User: The target is the archaeal 50S ribosomal protein L14e: MVMEIGRLCIKKKGREKGRKCTVVDIIDDTYVLIDGPEVKRRRCNMSHLEPLNQKLDIQKDASSKDINQALTGSISEEPEKNFRGRGGKINGT

The starting nanobody, numbered sequentially along its chain, is: QLQLVESGGGLVQAGGSMRLSCAASRNINISYMGWHRQAPGKQRELVAKIRYSTTTYADSVKGRFTISRDNTKNTVYLQMNSLKVEDTAVYYCAARGAINGDEYWGQGTQVTVSS

Computed backbone of the complex, before any changes:
């Protein structure tokens, strides 16, 4: 699976293991910028991500609000925290 | 399959107002909802859209038309004020899914503005 803007991924390592996120920017051959409802926007080594066969319809550097809306389906200025990471499904899964 | 159903069209006099509604048959994650129109003999053109937190209007309708969405994200509205004969067209609702980007179109509703 190609790492690209909008690629849905699952974190494979760390405290956020198992949480869904998306690629919001490509930093270099090793690192991408990720974000998601249960994953704060940050730099992440690609090897720590499992790419999924789905892609979000977002642009480079999409806001966390837009990404959370895309992944949860909630229309909210501050979506915080609907929580979907461990016990529920993201809309459409 | 997601279906989009428009309502609210019809005949209105120039200077008048009309509100269009578009409802999605299912609640899915949407990146975009909006309105396009096609006048006789012309190409379909964007009128207004909401893409996530951003609204966009065609120059020809700015200040006169307002797009909005309800809290459920499954319905979008187009408030059309100060209507002109040039606004006569079939108005189509469109949506795009946030995941994998599938596009959906409504059947269209006729808006006719008489002078």
């Amino acid at each position: 699976m190609v790492m690209e803007i909008g690629r849905l991924c699952i974190k494979k390592k760390g405290r956020e293991k198992g949480r869904k996120c998306t690629v919001v920017d490509i930093i270099d051959d090793t690192y991408v910028l990720i974000d998601g409802p249960e994953v704060k926007r940050r730099r992440c080594n690609m090897s720590h991500l499992e790419p999924l066969n789905q892609k979000l319809d977002i642009q480079k550097d999409a806001s966390s609000k837009d990404i959370n809306q895309a992944l949860t389906g909630s229309i909210s200025e501050e979506p915080e925290k609907n929580f979907r990471g461990r016990g529920g499904k993201i809309n459409g899964t | 399959q997601l279906q989009l159903v428009e309502s609210g069209g019809g005949l209105v006099q120039a200077g008048g107002s009309m509100r269009l509604s578009c409802a999605a048959s299912r609640n899915i994650n949407i990146s975009y909802m909006g309105w396009h129109r096609q006048a006789p003999g012309k190409q379909r053109e964007l009128v207004a859209k909401i893409r996530y937190s951003t609204t966009t209007y065609a120059d020809s309708v700015k200040g006169r038309f307002t797009i909005s969405r309800d809290n459920t994200k499954n319905t979008v509205y187009l408030q059309m004020n100060s209507l002109k004969v040039e606004d006569t067209a079939v108005y189509y609702c469109a949506a795009r899914g946030a995941i994998n980007g599938d596009e959906y179109w409504g059947q269209g509703t006729q808006v006719t503005v008489s002078s």

Reply: All structures and binding outcomes here are predicted by a model, and none is measured.

User: Is this binder improved by S31R/S53I?

Reply: It appears not; predicted binding worsens greatly. In the starting binder, S31 in CDR1 hydrogen-bonds to target D57, and S53 in CDR2 to target D66. The mutant has no reliable pose. Arginine may be too long for the space and isoleucine cannot replace a hydroxyl's bond, but either mutation could be responsible.

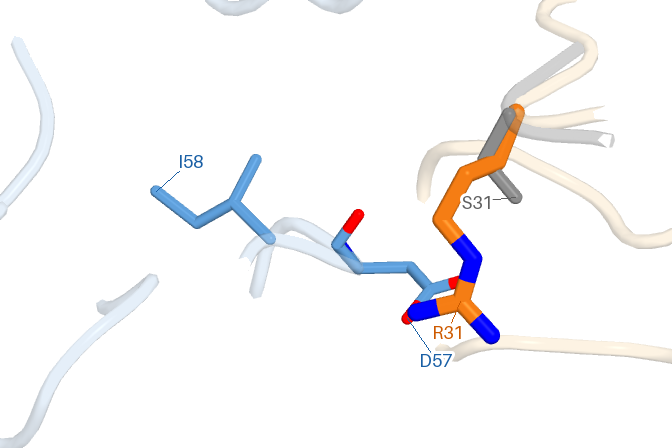
S31R laid onto the earlier pose, with the old side chain gray, the new one orange and target D57 and I58 blue. The close-ups each come from a single predicted structure, whose polar contacts are dashed; the text counts only contacts that most of the models share.

User: Where does S53Y/T55I land relative to the running best?

Reply: Above it in the predictions, so both CDR2 mutations carry forward. Where serine bonds only to target D66, Y53 lies against target K65, D66, Q69, I75 and E77 and hydrogen-bonds to Q69 and S76. Binder T55 has no lasting contact, whereas I55 meets target P79. The pose shifts, and new backbone bonds reach target Q69, E80 and N82. The tyrosine's broad ring and polar tip plausibly suit this mixed surface, though neither mutation is tested alone.

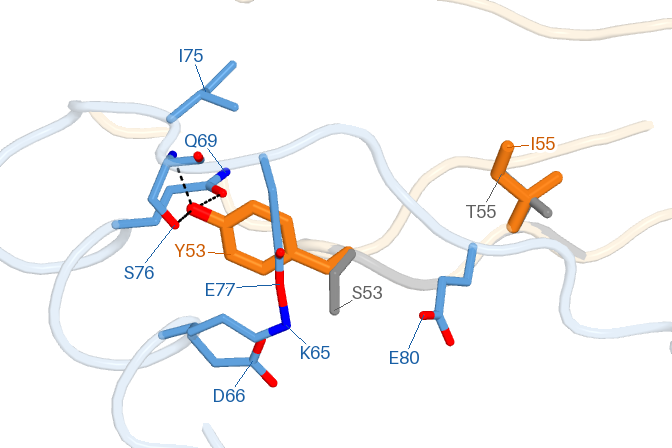
S53Y/T55I, with the old binder laid onto the new pose, near target K65, D66, Q69, I75 and S76.

User: True or false: Y32A/A98V makes this a weaker binder.

Reply: True, it is predicted to be much weaker. Binder position 32 has no stable contact either way. In CDR3, V98 keeps alanine's backbone bond to target D57 and its contact with A70, and adds L56. However, the binder shifts, costing N29 its contact with target A70 and bond to L71, and Y53 its bond to the backbone of target S76. The branched valine may act as a wedge, but its effect is not isolated.

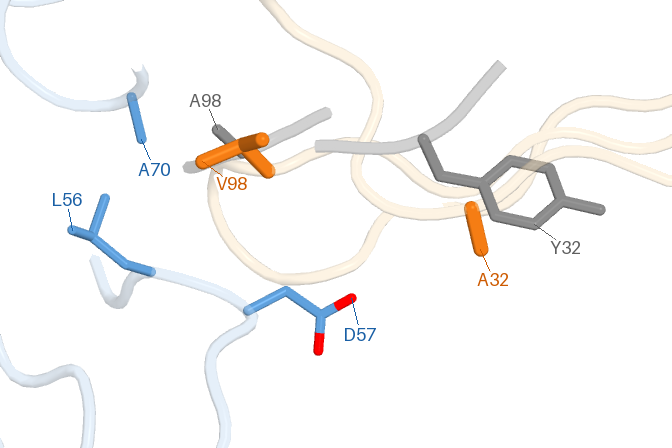
Y32A/A98V with target L56, D57 and A70.

User: Does N29V improve the binder?

Reply: It appears not; modelled binding falls sharply. N29 in CDR1 hydrogen-bonds to the backbone of target A70 and L71, near a helix end, and rests against A70 and G73. Valine's side chain cannot form such bonds, which may be why no dependable pose emerges.

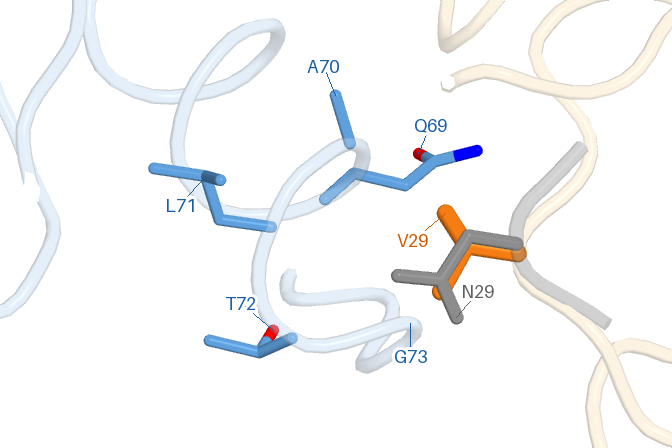
N29V laid onto the earlier pose beside target Q69 through G73.

User: Where does Y104R fall against the running best?

Reply: It is predicted to land above it, and is kept. Neither tyrosine nor arginine at this CDR3 position holds a target contact. Nearby, binder I99 gains packing against target L56, and binder N100 a bond to the backbone of target N53. The benefit may be indirect, through how the loop sits.

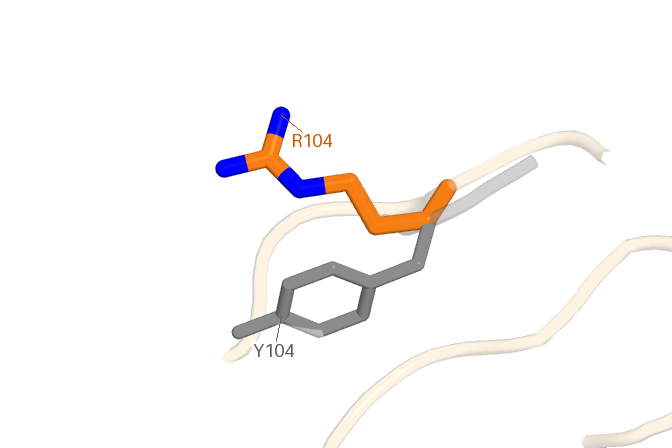
Y104R, with no target residue close enough to draw.

User: True or false: G97R/A98M weakens binding.

Reply: True, and by a large computed margin. Binder G97 only grazes target D57, while A98 bonds to that residue's backbone and sits against target A70. The mutant cannot be placed confidently, suggesting that this stretch of CDR3 lacks room for two long side chains.

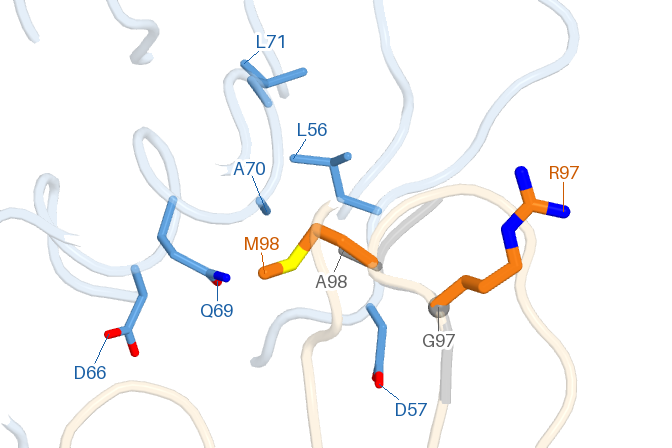
G97R/A98M laid onto the earlier pose near target L56, D57, D66 and A70.

User: Is Y52P/A98V an improvement?

Reply: It appears not; expected binding is far worse. Y52 in CDR2 bonds to the backbone of target D57 and covers I58, D66, Q69 and A70. Proline removes that ring and hydroxyl, while valine enlarges binder A98 beside target A70. Either could explain the lack of a credible pose.

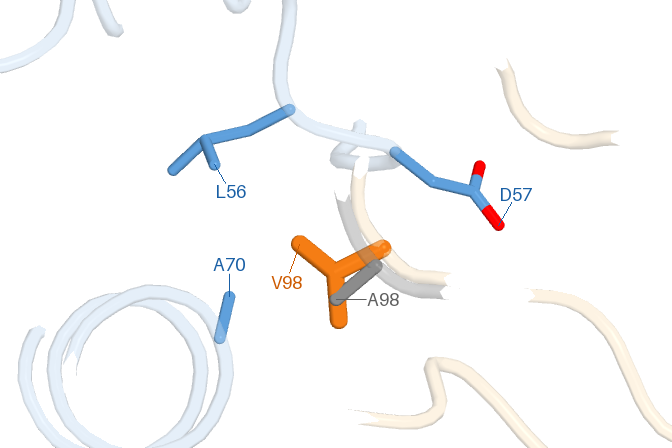
A98V laid onto the earlier pose beside target L56, D57 and A70.

User: Where does I99T/N100L land?

Reply: Far below the running best in the predictions. Binder I99 lies against target Q54 and L56, and binder N100 touches Q54 and bonds to the backbone of N53 and K55. The mutant has no settled pose, perhaps because it puts a polar group at a packing position and a hydrocarbon at a hydrogen-bonding one.

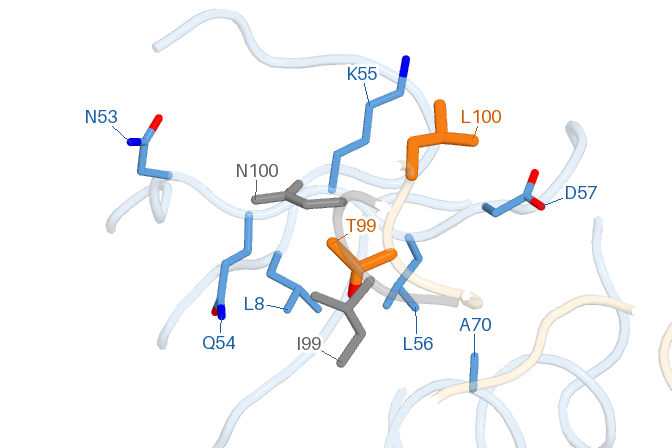
I99T/N100L laid onto the earlier pose along target N53 through D57.

User: True or false: R51Q/I99V makes the binder weaker.

Reply: True, predicted binding weakens. R51 in CDR2 forms a salt bridge with target D57 and bonds to its backbone, whereas glutamine only brushes D57 and Q59. Binder V99 keeps target Q54 but trades L56 for S74. As the pose moves, binder N29 gains a bond to target Q69, but Y53 loses target I75 and its bond to the S76 backbone. The cost cannot be assigned to one mutation.

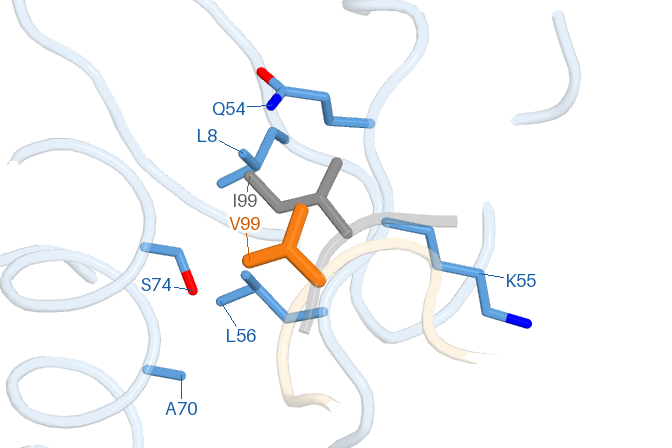
I99V with target Q54, L56 and S74 among its neighbours.

User: Is the binder improved by R51F/I55T?

Reply: It appears not; predicted binding hardly changes. F51 gives up arginine's salt bridge and hydrogen bond but lies against target D57 and Q59. T55 loses isoleucine's contacts with target P79, E80 and K81, and the binder's framework R69 leaves target I75. Aromatic packing may substitute for the charge pair, so the salt bridge seems dispensable in this combination. Neither mutation is kept.

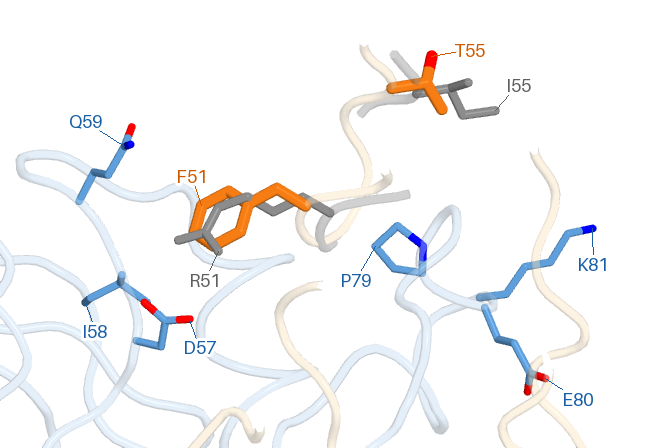
R51F/I55T with target D57 through Q59 and P79 through K81.

User: How does S31N/Y52N compare with the running best?

Reply: It is modelled far below it. Binder S31 and Y52 both hydrogen-bond to target D57, and the mutant yields no trustworthy pose. Asparagine may crowd the serine's site while being too small to reproduce the tyrosine's packing against target I58 and the helix.

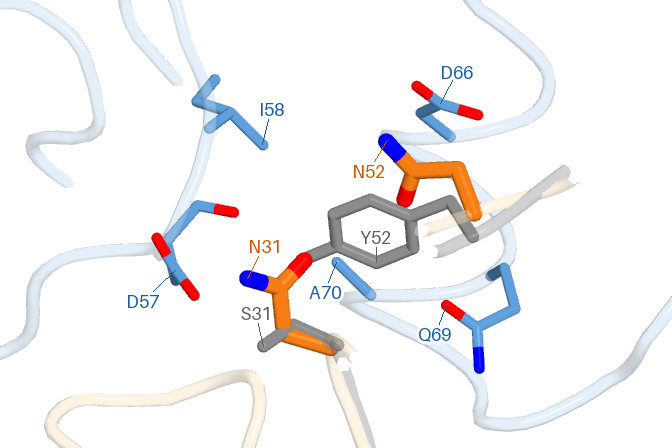
S31N/Y52N laid onto the earlier pose near target D57, I58, D66, Q69 and A70.

User: True or false: Y53T/A98V weakens binding.

Reply: True, the predicted loss is large. Threonine probably cannot span the surface that binder Y53 covers, from target K65 to I75 and E77, and no clear pose forms. Valine again replaces the alanine beside target A70. Every mutant carrying A98V so far fares badly, though always with a second mutation.

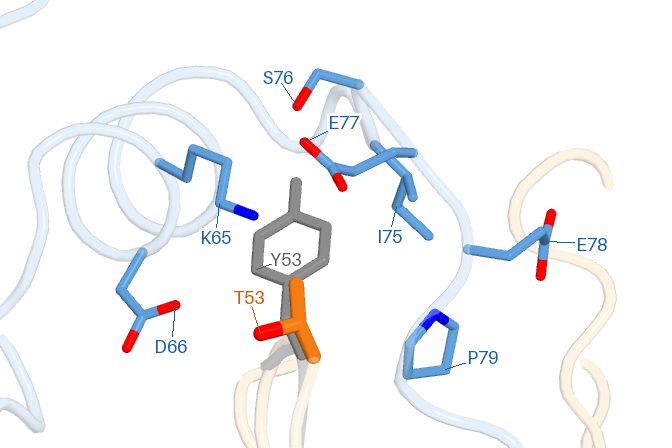
Y53T laid onto the earlier pose near target K65, D66, I75, S76 and E77.

User: Does I99W make a better binder?

Reply: It appears not; computed binding drops steeply. Isoleucine fits against target Q54 and L56, whereas tryptophan leaves the binder without a reliable placement. Both are hydrophobic, so size or shape is the likely problem.

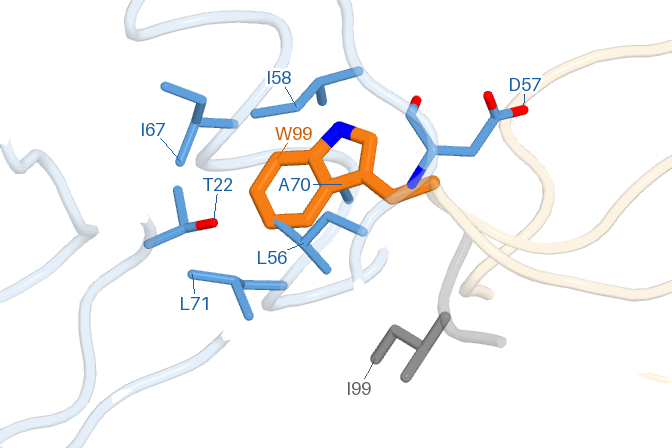
I99W laid onto the earlier pose near target L56, I58, I67, A70 and L71.

User: Where does Y53T/N100P stand against the running best?

Reply: Far below it, by prediction. The binder loses the Y53 ring, and proline lacks both the side-chain amide and the backbone NH that N100 can offer the target backbone around N53 and K55. With no convincing pose, the two effects cannot be separated.

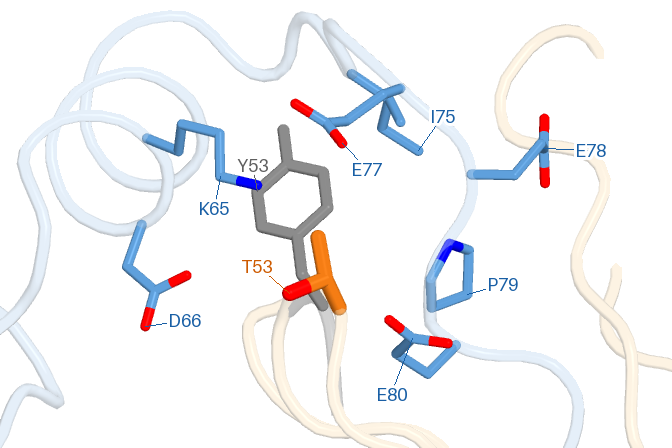
Y53T laid onto the earlier pose near target K65, D66, I75, E77 and E80.

User: True or false: G97Y makes this a weaker binder.

Reply: True, it is expected to bind much more weakly. Tyrosine, like glycine, only skims target D57. The pose shifts, and binder Y53 loses its bond to the backbone of target S76, binder R69 leaves target I75, and binder I99 leaves target L56. Glycine's small size or flexibility may let CDR3 seat properly.

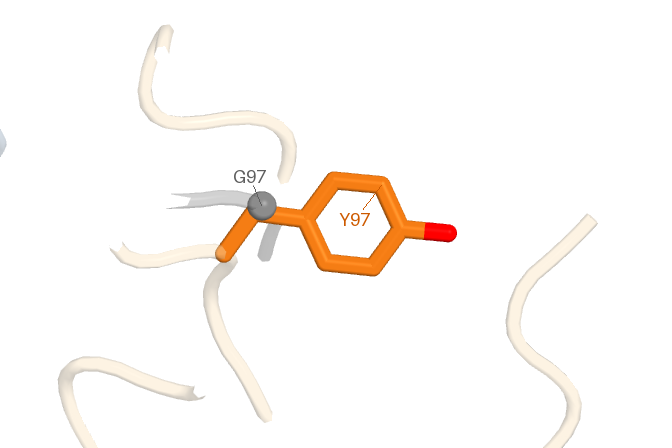
G97Y, with no target residue near enough to show.

User: Is the binder improved by N29G?

Reply: It appears not; predicted binding is far poorer. Glycine loses asparagine's bonds to the backbone of target A70 and L71, leaving only glancing contacts around Q69 to G73. The binder moves, and its R96 stops packing against target D57. Since valine also fares badly, the amide's hydrogen bonds probably matter here.

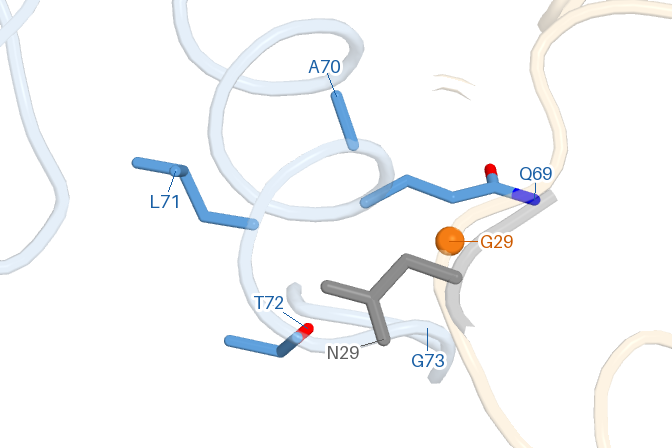
N29G beside target Q69 through G73.

User: Where does Y32S/I55Y land relative to the running best?

Reply: Above it in the predictions, and both mutations carry forward. Binder position 32 has no stable contact before or after. Y55 gives up isoleucine's contacts with target P79, E80 and K81, and binder R96 loses packing against target D57 while keeping its salt bridge. The contacts do not explain the gain.

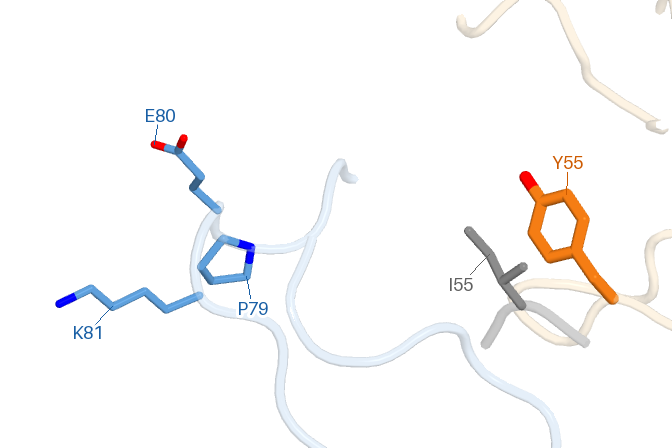
I55Y with target P79, E80 and K81.

User: True or false: Y53I/R96G weakens binding.

Reply: True, modelled binding is much weaker. Isoleucine lacks the ring and hydroxyl that binder Y53 presents to the target around Q69, I75 and S76, and glycine removes R96's salt bridge to target D57. No secure pose results, and either loss could be the cause.

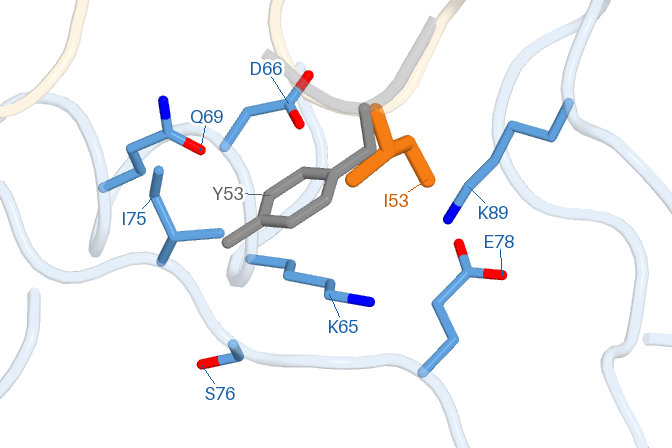
Y53I laid onto the earlier pose near target K65, D66, Q69, I75 and S76.

User: Which design is best overall?

Reply: The one carrying Y32S/S53Y/T55Y/Y104R relative to the start. It has a confidently modelled interface and is predicted to bind far better than the starting nanobody: QLQLVESGGGLVQAGGSMRLSCAASRNINISSMGWHRQAPGKQRELVAKIRYYTYTYADSVKGRFTISRDNTKNTVYLQMNSLKVEDTAVYYCAARGAINGDERWGQGTQVTVSS

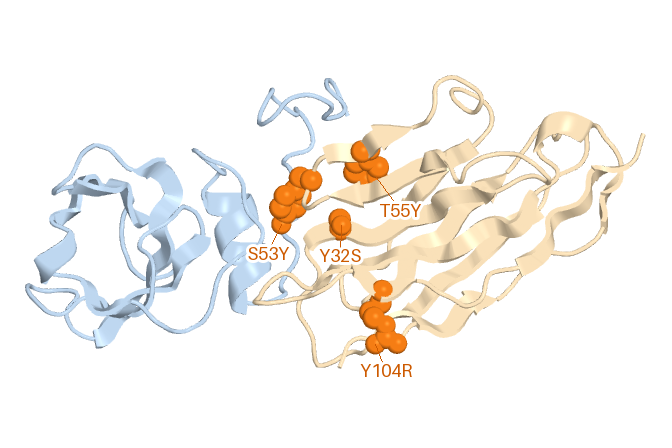
The final complex, with the target pale blue, the binder pale orange and side chains that differ from the start as orange spheres.

User: What does this target want from a binder?

Reply: The predictions favor hydrogen bonds to exposed target backbone, supported by aromatic packing. In the binder, that means asparagine at 29 for target A70 and L71, and tyrosines at 52 and 53 along the helix bearing target D66 and Q69. In CDR3 they favor a medium hydrophobic side chain, isoleucine, at 99 against target Q54 and L56, and asparagine at 100 for target N53 and K55. Target D57 is a hub for binder S31, R51, Y52, R96 and A98, although phenylalanine at 51 is tolerated alongside I55T. Binder R104 and the S32/Y55 pair are favored without lasting contacts of their own.

Single mutations argue most clearly against removing the amide at binder position 29 or placing large rings at 97 and 99. Paired mutations suggest, less certainly, keeping 31 and 98 small and avoiding the loss of Y52, Y53, R96 or N100.